User: The target is a ferric siderophore reductase C-terminal domain-containing protein from Lysinibacillus, possibly just one domain: MNLEPYGVEKQPSPQGIPLHDLLNKDTLLPIIKQYANHLDTSSLAIAGSLFIKRYAVLVAASNLDYYGLQKERVDWWSTARLDVMSFTLQIEENPTSLFEDCWKTRIFAGHLTPMINVITKECKISSKILWENIAVRLHATLRKNEKSFALNELNENFNGLTCSETNWLGIEQNPFQTFLQRKEKWSEVPVRKTCCRYYQVNKKEEIPYCGNCPLR

The starting binder is a nanobody: EVQLVESGGGLVQPGGSLRLSCAASGFYFEDFGMSWVRQAPGKGLEWIGVIKQLGSTYYNPSLKSLVTISRDNSKNTLYLQMNSLRAEDTATYYCARKKPFVFSLGLEGLDIWGQGTTVTVSS

Backbone model:
Amino acid sequence: MNLEPYGVEKQPSPQGIPLHDLLNKDTLLPIIKQYANHLDTSSLAIAGSLFIKRYAVLVAASNLDYYGLQKERVDWWSTARLDVMSFTLQIEENPTSLFEDCWKTRIFAGHLTPMINVITKECKISSKILWENIAVRLHATLRKNEKSFALNELNENFNGLTCSETNWLGIEQNPFQTFLQRKEKWSEVPVRKTCCRYYQVNKKEEIPYCGNCPLR
Amino acid sequence: EVQLVESGGGLVQPGGSLRLSCAASGFYFEDFGMSWVRQAPGKGLEWIGVIKQLGSTYYNPSLKSLVTISRDNSKNTLYLQMNSLRAEDTATYYCARKKPFVFSLGLEGLDIWGQGTTVTVSS
């Protein structure tokens, strides 16, 4: 199991902030403000958007690969911590507990959905942008694994993420039905429906567009 | 898996210009600040500058007028434009990835490095 491409690192003694604590605005908002300074932006909306876009790699992409595609069951998630300095998850070196429940329920209804609610409120940014930020990372994960898994395995995971059932999401309508798109080939990268606001920050020189930017 | 690969080095005459490229793979390039660093033969590392995720640039003051750093996130590529090159600019040039929450400038927080590309300024 190699989760390092997703920024998930094994440590003998994981350090940082327990993931549950990030659902508290008094913990999360200072981190997003520091990220704004690192990004050279005064906009909490931009910082909140790009925070979720990066965090989705650590959480959504990593869990989709490990639990969705590889169908593994070792619970490295429950004791994971965010190392803010490196923006990585630190996990136990040899976790032995197994997941008993649906991994999607644990990371979405149990974590990302409440976090999005905090960021939407505190950073004044549309939840649609945040959900599409996650969708982009989920699609990239399926695309990067196109040759490692059979097409039906990729489709099973895609269908599970875009289904009409929303118990695992903890919201009434599944945003991935709109934002998690598939072209005829996984190698074709969809253009997003919303702007992650990367373009809006640096208008002085050649502006670095995100890889999925609708404004490009 | 995680890689940075520099290219564009070579022999150039004094007063000339050169553009170096750094191809990134195995990580989400747009999520990171990126730096250029050089090392002249027999010398220590010299930080050239950084370009942040959103395009802001900061340079070593002694090199600021001679270099321009840019990035193209759609190509996962970092660039270094160098002009008016001198013999003392002869060095191995590295690109490096910066940790997201390390705010200090310079060499601190550079966690992934390329193998480097050599630039020789000689007549």
């Amino acid at each position: 199991m190699n989760l390092e491409p997703y920024g998930v690192e094994k440590q003998p003694s994981p350090q940082g902030i327990p993931l549950h604590d990030l659902l508290n605005k008094d913990t999360l908002l200072p981190i997003i403000k520091q990220y704004a300074n690192h990004l050279d932006t005064s906009s909490l909306a931009i910082a909140g958007s790009l925070f979720i876009k990066r965090y989705a790699v650590l959480v959504a992409a990593s869990n989709l690969d490990y639990y969705g595609l590889q169908k593994e069951r070792v619970d490295w998630w429950s004791t994971a911590r965010l190392d803010v300095m490196s923006f990585t998850l630190q996990i136990e070196e040899n976790p032995t507990s197994l997941f008993e429940d649906c991994w999607k329920t644990r990371i979405f209804a149990g974590h990302l959905t409440p976090m999005i609610n905090v960021i939407t409120k505190e950073c004044k940014i549309s939840s649609k942008i945040l959900w599409e930020n996650i969708a982009v990372r989920l699609h990239a994960t399926l695309r990067k694994n196109e040759k490692s898994f059979a097409l039906n395995e990729l489709n099973e995971n895609f269908n599970g993420l875009t289904c009409s059932e929303t118990n695992w999401l903890g919201i009434e309508q599944n945003p991935f039905q709109t934002f998690l798109q598939r072209k005829e080939k996984w190698s074709e990268v969809p253009v997003r429906k919303t702007c992650c606001r990367y373009y809006q920050v640096n208008k002085k020189e050649e502006i670095p567009y995100c890889g999925n930017c609708p404004l490009r | 898996e995680v890689q940075l690969v520099e290219s564009g080095g070579g022999l150039v005459q004094p007063g000339g210009s050169l553009r170096l490229s750094c191809a990134a793979s195995g990580f989400y390039f747009e999520d990171f600040g990126m730096s250029w660093v050089r090392q002249a033969p027999g010398k220590g590392l010299e930080w050239i500058g950084v370009i942040k995720q959103l395009g802001s640039t900061y340079y070593n003051p002694s090199l600021k007028s001679l270099v321009t750093i840019s990035r193209d996130n759609s190509k996962n590529t970092l660039y270094l434009q160098m002009n008016s090159l001198r013999a003392e600019d002869t060095a191995t040039y590295y690109c490096a990835r910066k940790k997201p929450f390390v705010f200090s400038l310079g060499l601190e927080g550079l966690d992934i490095w390329g193998q480097g590309t050599t630039v020789t300024v000689s007549s």

Where does it sit?

Expert: It covers a largely helical site. CDR1 places acidic side chains against target K53, R54 and R137. CDR2 gathers around target L39 and D40, while CDR3 reaches a pocket lined by target I31, Y35, V84, M85 and F87. Numbering is sequential along each chain and follows no antibody scheme. All structures, gains, losses and neutral results here are computed estimates, not measurements.

User: What happens in the first step, with binder mutations F32W and L54V?

Expert: F32 in CDR1 rests against target R54. L54 in CDR2 touches target L39, L50, Y198 and V201, and its backbone hydrogen-bonds to N202. The pair ranks lower, so the starting design remains the current lead. W32 moves to target T88, V54 keeps L39 and V201 but loses L50 and Y198, and the CDR1 salt bridges to target K53 and R54 disappear. Either tryptophan's bulk or valine's shorter reach could be responsible.

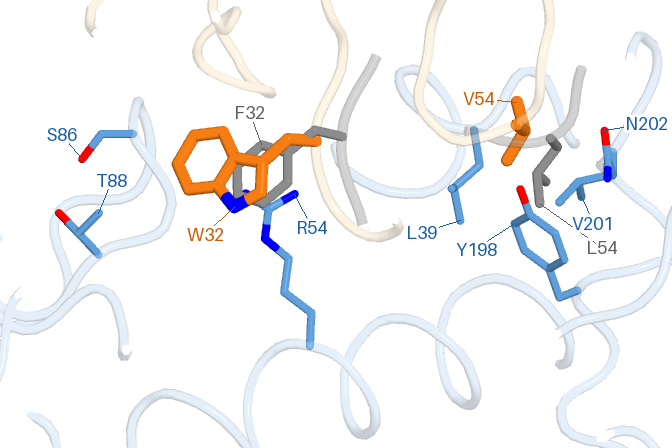
L54V and F32W, with old side chains gray, new ones orange, and target L39, R54, S86, T88, Y198, V201 and N202 blue. Dashes in these pictures mark polar contacts in a single prediction; the description keeps to bonds found in a majority of the models.

User: What about K99I with F103L, in CDR3?

Expert: K99 lies against target S86, and F103 against Q34 and H38. Together the mutations are predicted to stabilize the complex, and both enter the current lead. I99 grazes target H38 and M85, while L103 meets N37 and H38. Binder L54 also gains target T41, and framework R71 gains target P208. Removing a charge beside a hydrophobic patch may help, but neither mutation is tested alone.

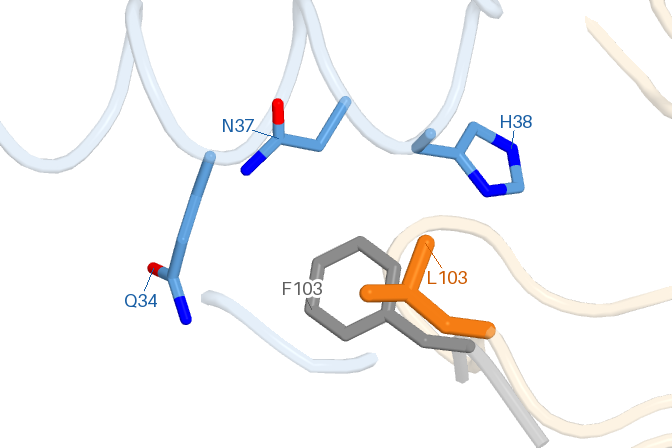
F103L beside target Q34, N37 and H38.

User: And I99P with F101M?

Expert: I99 only brushes the target, whereas F101 fills the pocket of target I31, Q34, Y35, V84, M85 and F87. This is a poorer predicted binder and is set aside. P99 remains peripheral, and M101 loses target I31 and a backbone hydrogen bond to H38. Methionine may fill the pocket less well than a ring, though proline could also strain the loop.

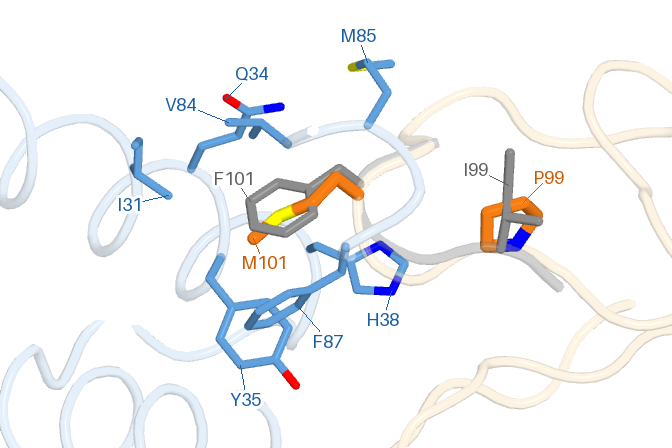
F101M and I99P with target I31, Q34, Y35, H38, V84, M85 and F87.

User: How does E30H fare?

Expert: E30 in CDR1 forms salt bridges with target K53 and R137, touches C210 and hydrogen-bonds to the G211 backbone. The mutant ranks far lower and is dropped. Histidine hydrogen-bonds to target R137 and touches Y198, but both salt bridges are gone. A mostly neutral ring probably cannot replace a carboxylate between two positive charges.

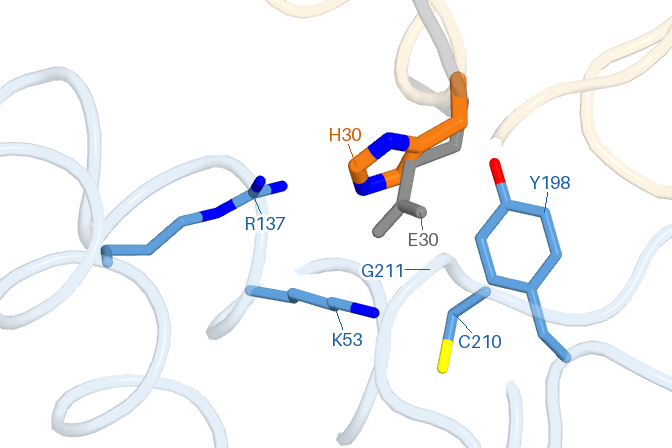
E30H among target K53, R137, Y198, C210 and G211.

User: What does L107I do?

Expert: L107 in CDR3 has no lasting contact with the target. The mutation gives a better predicted binder and joins the current lead. Isoleucine also stays off the target, while binder F101 gains contact with target H38 and binder Q53 loses its hydrogen bond to it. These contacts offer no clear explanation; an effect on loop shape is possible.

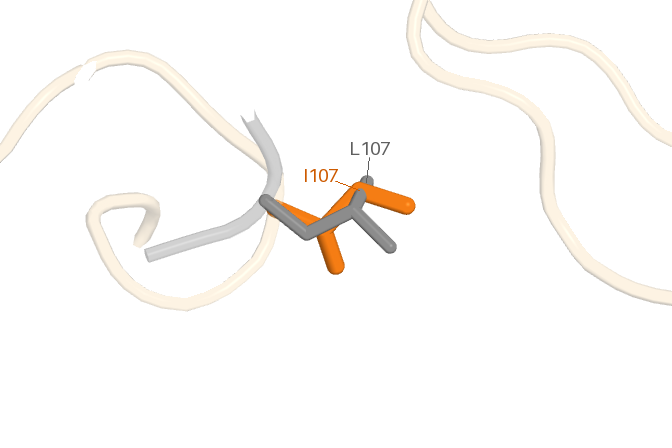
L107I, with no target residue close enough to draw.

User: Suppose E30L and P100F are combined?

Expert: E30 holds its salt bridges to target K53 and R137, and P100 in CDR3 sits against target S86 and F87. The combination is predicted to destabilize the complex greatly, so it is not kept. L30 touches target Y198 and C210 without pairing charges, and F100 only skims H38 and M85. Binder F101 also loses its backbone hydrogen bond with target M85. Lost charge and a disturbed CDR3 may both contribute.

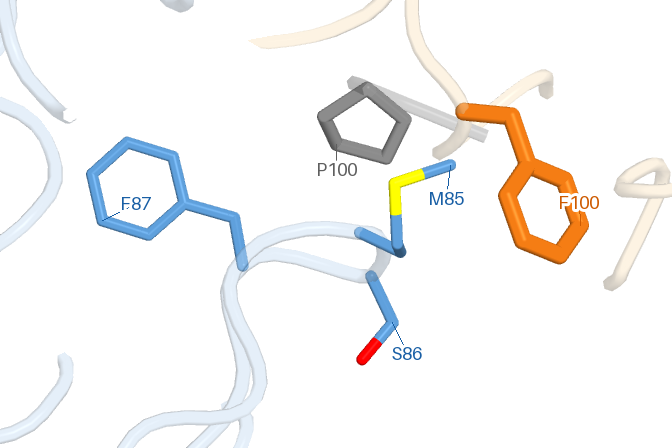
P100F near target M85, S86 and F87.

User: What comes of V102S?

Expert: V102 in CDR3 makes only glancing contact with target H38 and M85. Serine ranks higher and is carried forward with K99I, F103L and L107I. Its own contacts are just as faint, but binder I99 now settles against target M85. A small polar residue may suit this lightly engaged position and let its neighbors fit more closely.

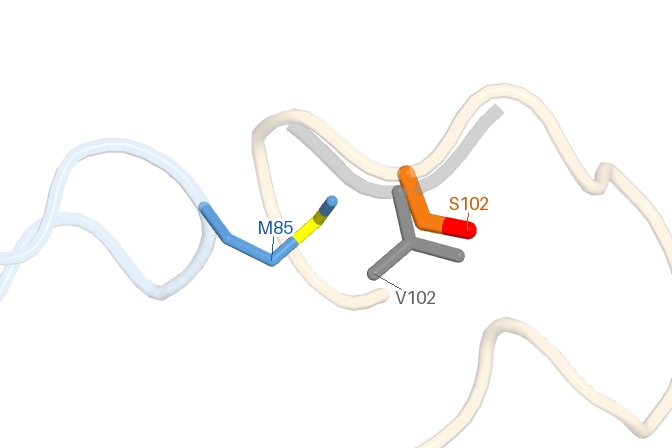
V102S next to target M85.

User: And F27L, in CDR1?

Expert: F27 has no persistent target contact. The ranking is essentially unchanged, and the current lead keeps phenylalanine. Leucine does not engage the target either, which probably explains the tolerance.

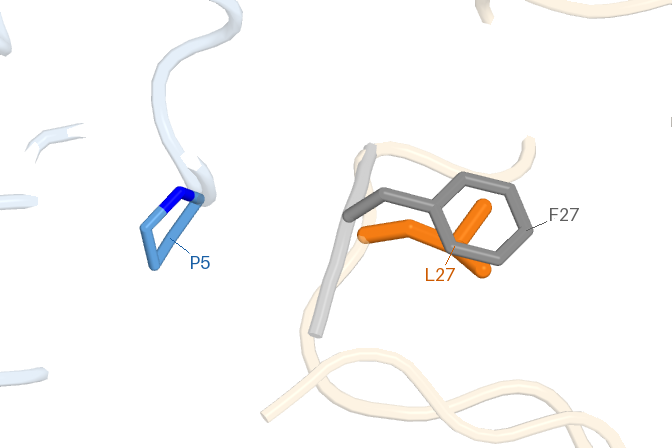
F27L with target P5.

User: How about a step pairing G26S with L54N?

Expert: G26 in CDR1 just reaches target P5, while L54 now nestles against target L39, T41 and L50. The result is a much poorer predicted binder and is discarded. S26 rests on target P5, but N54 leaves its patch for V201 and N202. Binder S56 and Y58 stop packing against target D40, and binder K52 loses its hydrogen bond to target H38. As with valine, the loss of leucine's hydrophobic fit is a plausible cause, although both steps include a second mutation.

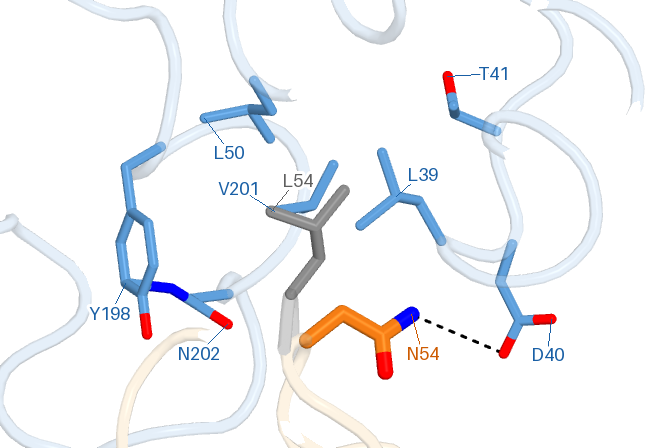
L54N with target L39, D40, T41, L50, Y198, V201 and N202.

User: What is predicted for E30Y?

Expert: In the current lead, E30 still bridges target K53 and R137. Tyrosine ranks lower, so glutamate stays. Y30 hydrogen-bonds to target R137 but forms no salt bridge. Histidine, leucine and tyrosine all lack the negative charge, which suggests that charge is what this spot rewards.

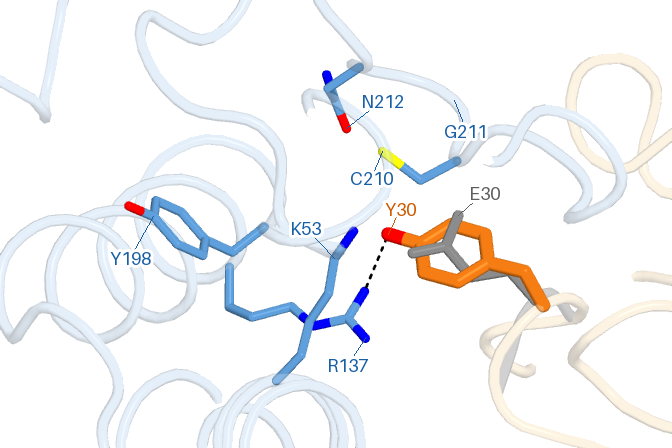
E30Y with target K53, R137, Y198, C210, G211 and N212.

User: And P100M?

Expert: P100 lies on target S86 and F87. The mutation is predicted to destabilize the complex and is left out. Methionine keeps target F87 and reaches Y35 and R54, but gives up S86. Proline's compact, rigid ring may shape the loop in a way that neither methionine nor phenylalanine reproduces.

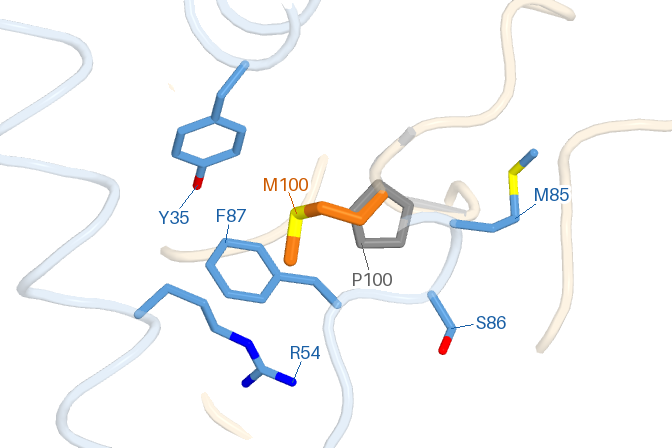
P100M among target Y35, R54, M85, S86 and F87.

User: What happens with L103S?

Expert: L103 leans on target H38. The serine variant ranks about level, leaving the current lead in place. S103 scarcely reaches that histidine, so leucine's contact appears to contribute little.

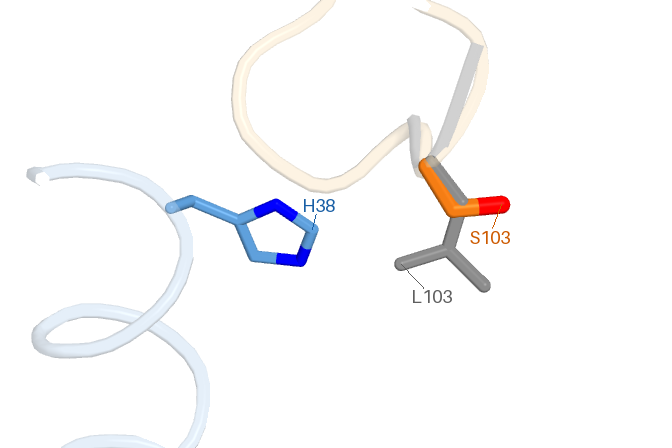
L103S beside target H38.

User: How does G55Y compare?

Expert: G55 in CDR2 lightly brushes target P208. Predicted stability hardly changes, and glycine is retained. Tyrosine lies against target Y198 and P208, but the added contact brings no evident benefit, perhaps because losing glycine's backbone freedom offsets it.

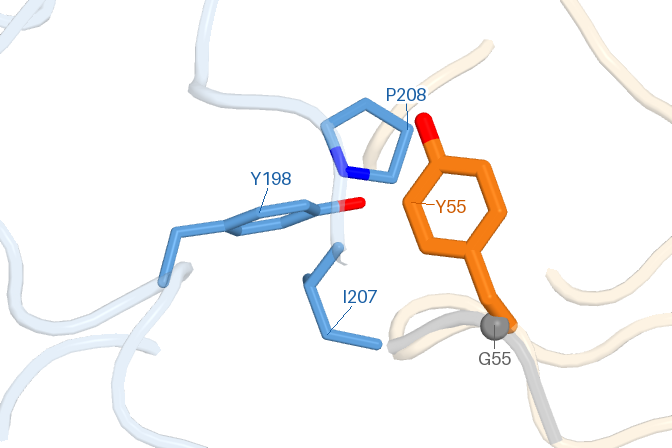
G55Y near target Y198, I207 and P208.

User: What about Y28R together with L103T?

Expert: Y28 in CDR1 rests against target V57 and R137, and L103 against H38. This design ranks far lower and is not adopted. It cannot be placed reliably on the target, so its contacts cannot be read. Since binder position 103 tolerates serine, suspicion falls on Y28R, which would put a positive charge beside target R137, but this step does not isolate it.

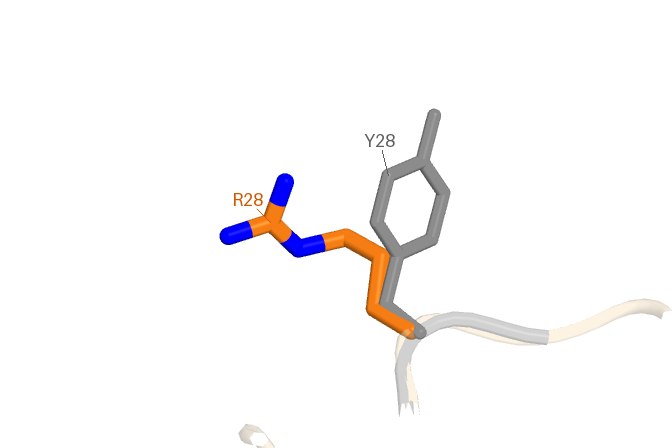
Y28R, with the old binder laid onto the new pose and no target residue close enough to draw.

User: What does F101L do?

Expert: F101 occupies the target pocket that includes I31, Y35 and F87, with backbone hydrogen bonds to H38 and M85. Leucine is predicted to destabilize the complex markedly, so phenylalanine remains. L101 keeps most of the contacts and the bond to target M85, but loses I31 and the bond to H38. Methionine shows the same losses, suggesting that the aromatic ring is needed to span the pocket.

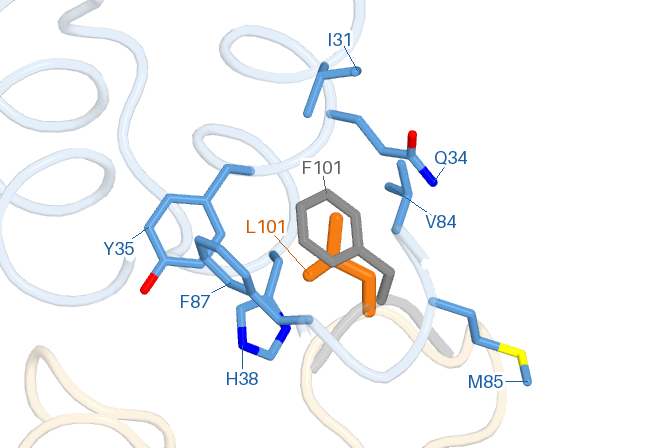
F101L with target I31, Q34, Y35, H38, V84, M85 and F87.

User: And if S56Y accompanies F101L?

Expert: S56 in CDR2 touches and hydrogen-bonds to target D40, while F101 sits in its pocket. This too is a much poorer predicted binder, and the current lead stands. Y56 touches target D40 without the hydrogen bond, and L101 again misses I31. F101L alone causes a large drop, so the effect of S56Y is unclear.

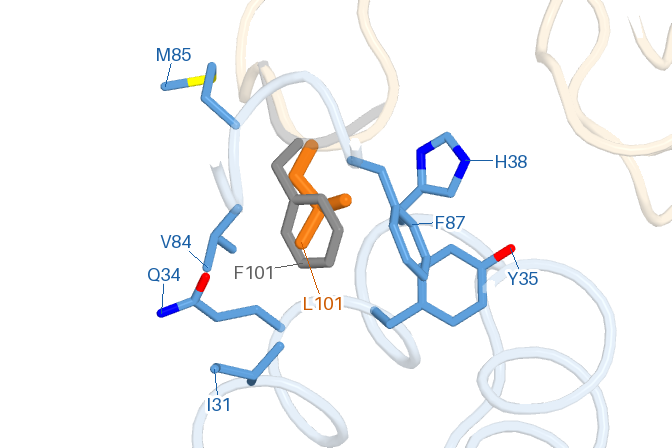
F101L in the paired mutant, with target I31, Q34, Y35, H38, V84, M85 and F87.

User: How does L103E fare?

Expert: L103 still contacts target H38. Glutamate ranks about the same and is not taken up. Like serine, it only grazes the histidine, consistent with a tolerant position at the edge of the interface.

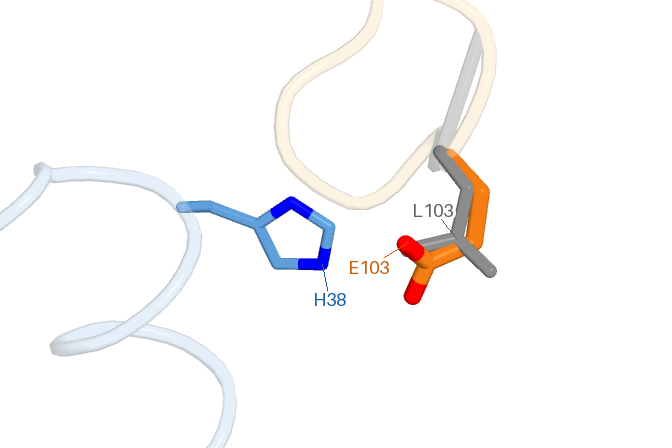
L103E beside target H38.

User: Which design is best overall?

Expert: The design carrying K99I, V102S, F103L and L107I, all in CDR3, ranks far higher than the start, and its interface is predicted with confidence.

Its sequence is: EVQLVESGGGLVQPGGSLRLSCAASGFYFEDFGMSWVRQAPGKGLEWIGVIKQLGSTYYNPSLKSLVTISRDNSKNTLYLQMNSLRAEDTATYYCARKIPFSLSLGIEGLDIWGQGTTVTVSS

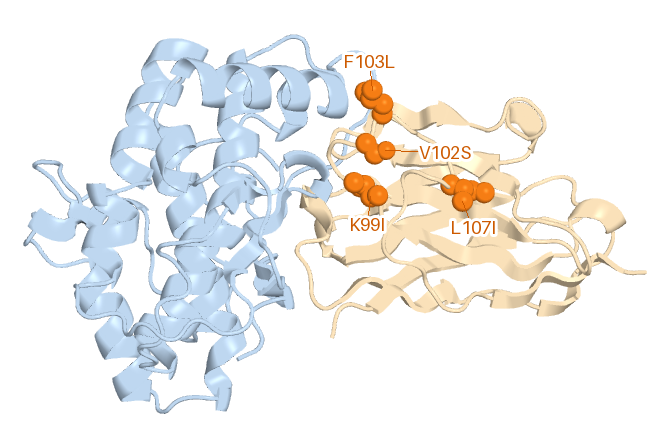
The whole final complex, with the target pale blue, the binder pale orange and side chains that differ from the start as orange spheres.

User: What does this target want from a binder?

Expert: The predictions most clearly favor phenylalanine at binder position 101, reaching target I31, and a negative charge at 30, between target K53 and R137. Proline is preferred at 100. With less certainty, because the mutations come in pairs, they favor leucine at 54 against target L39 and L50, and tyrosine at 28 against target V57 and R137. The modelled interface also pairs binder D31 with target R54 and R137, and surrounds target D40 with binder K52, S56 and Y58, though none of these is tested alone.

Around those anchors, the predictions favor serine at binder position 102, isoleucine at 107, and I99 introduced together with L103. Positions 27, 55 and 103 tolerate the single mutations tried, without gain. The predictions argue against neutralizing E30, replacing the F101 ring with an aliphatic chain or enlarging P100, and probably against a shorter or polar residue at 54 or a positive charge at 28.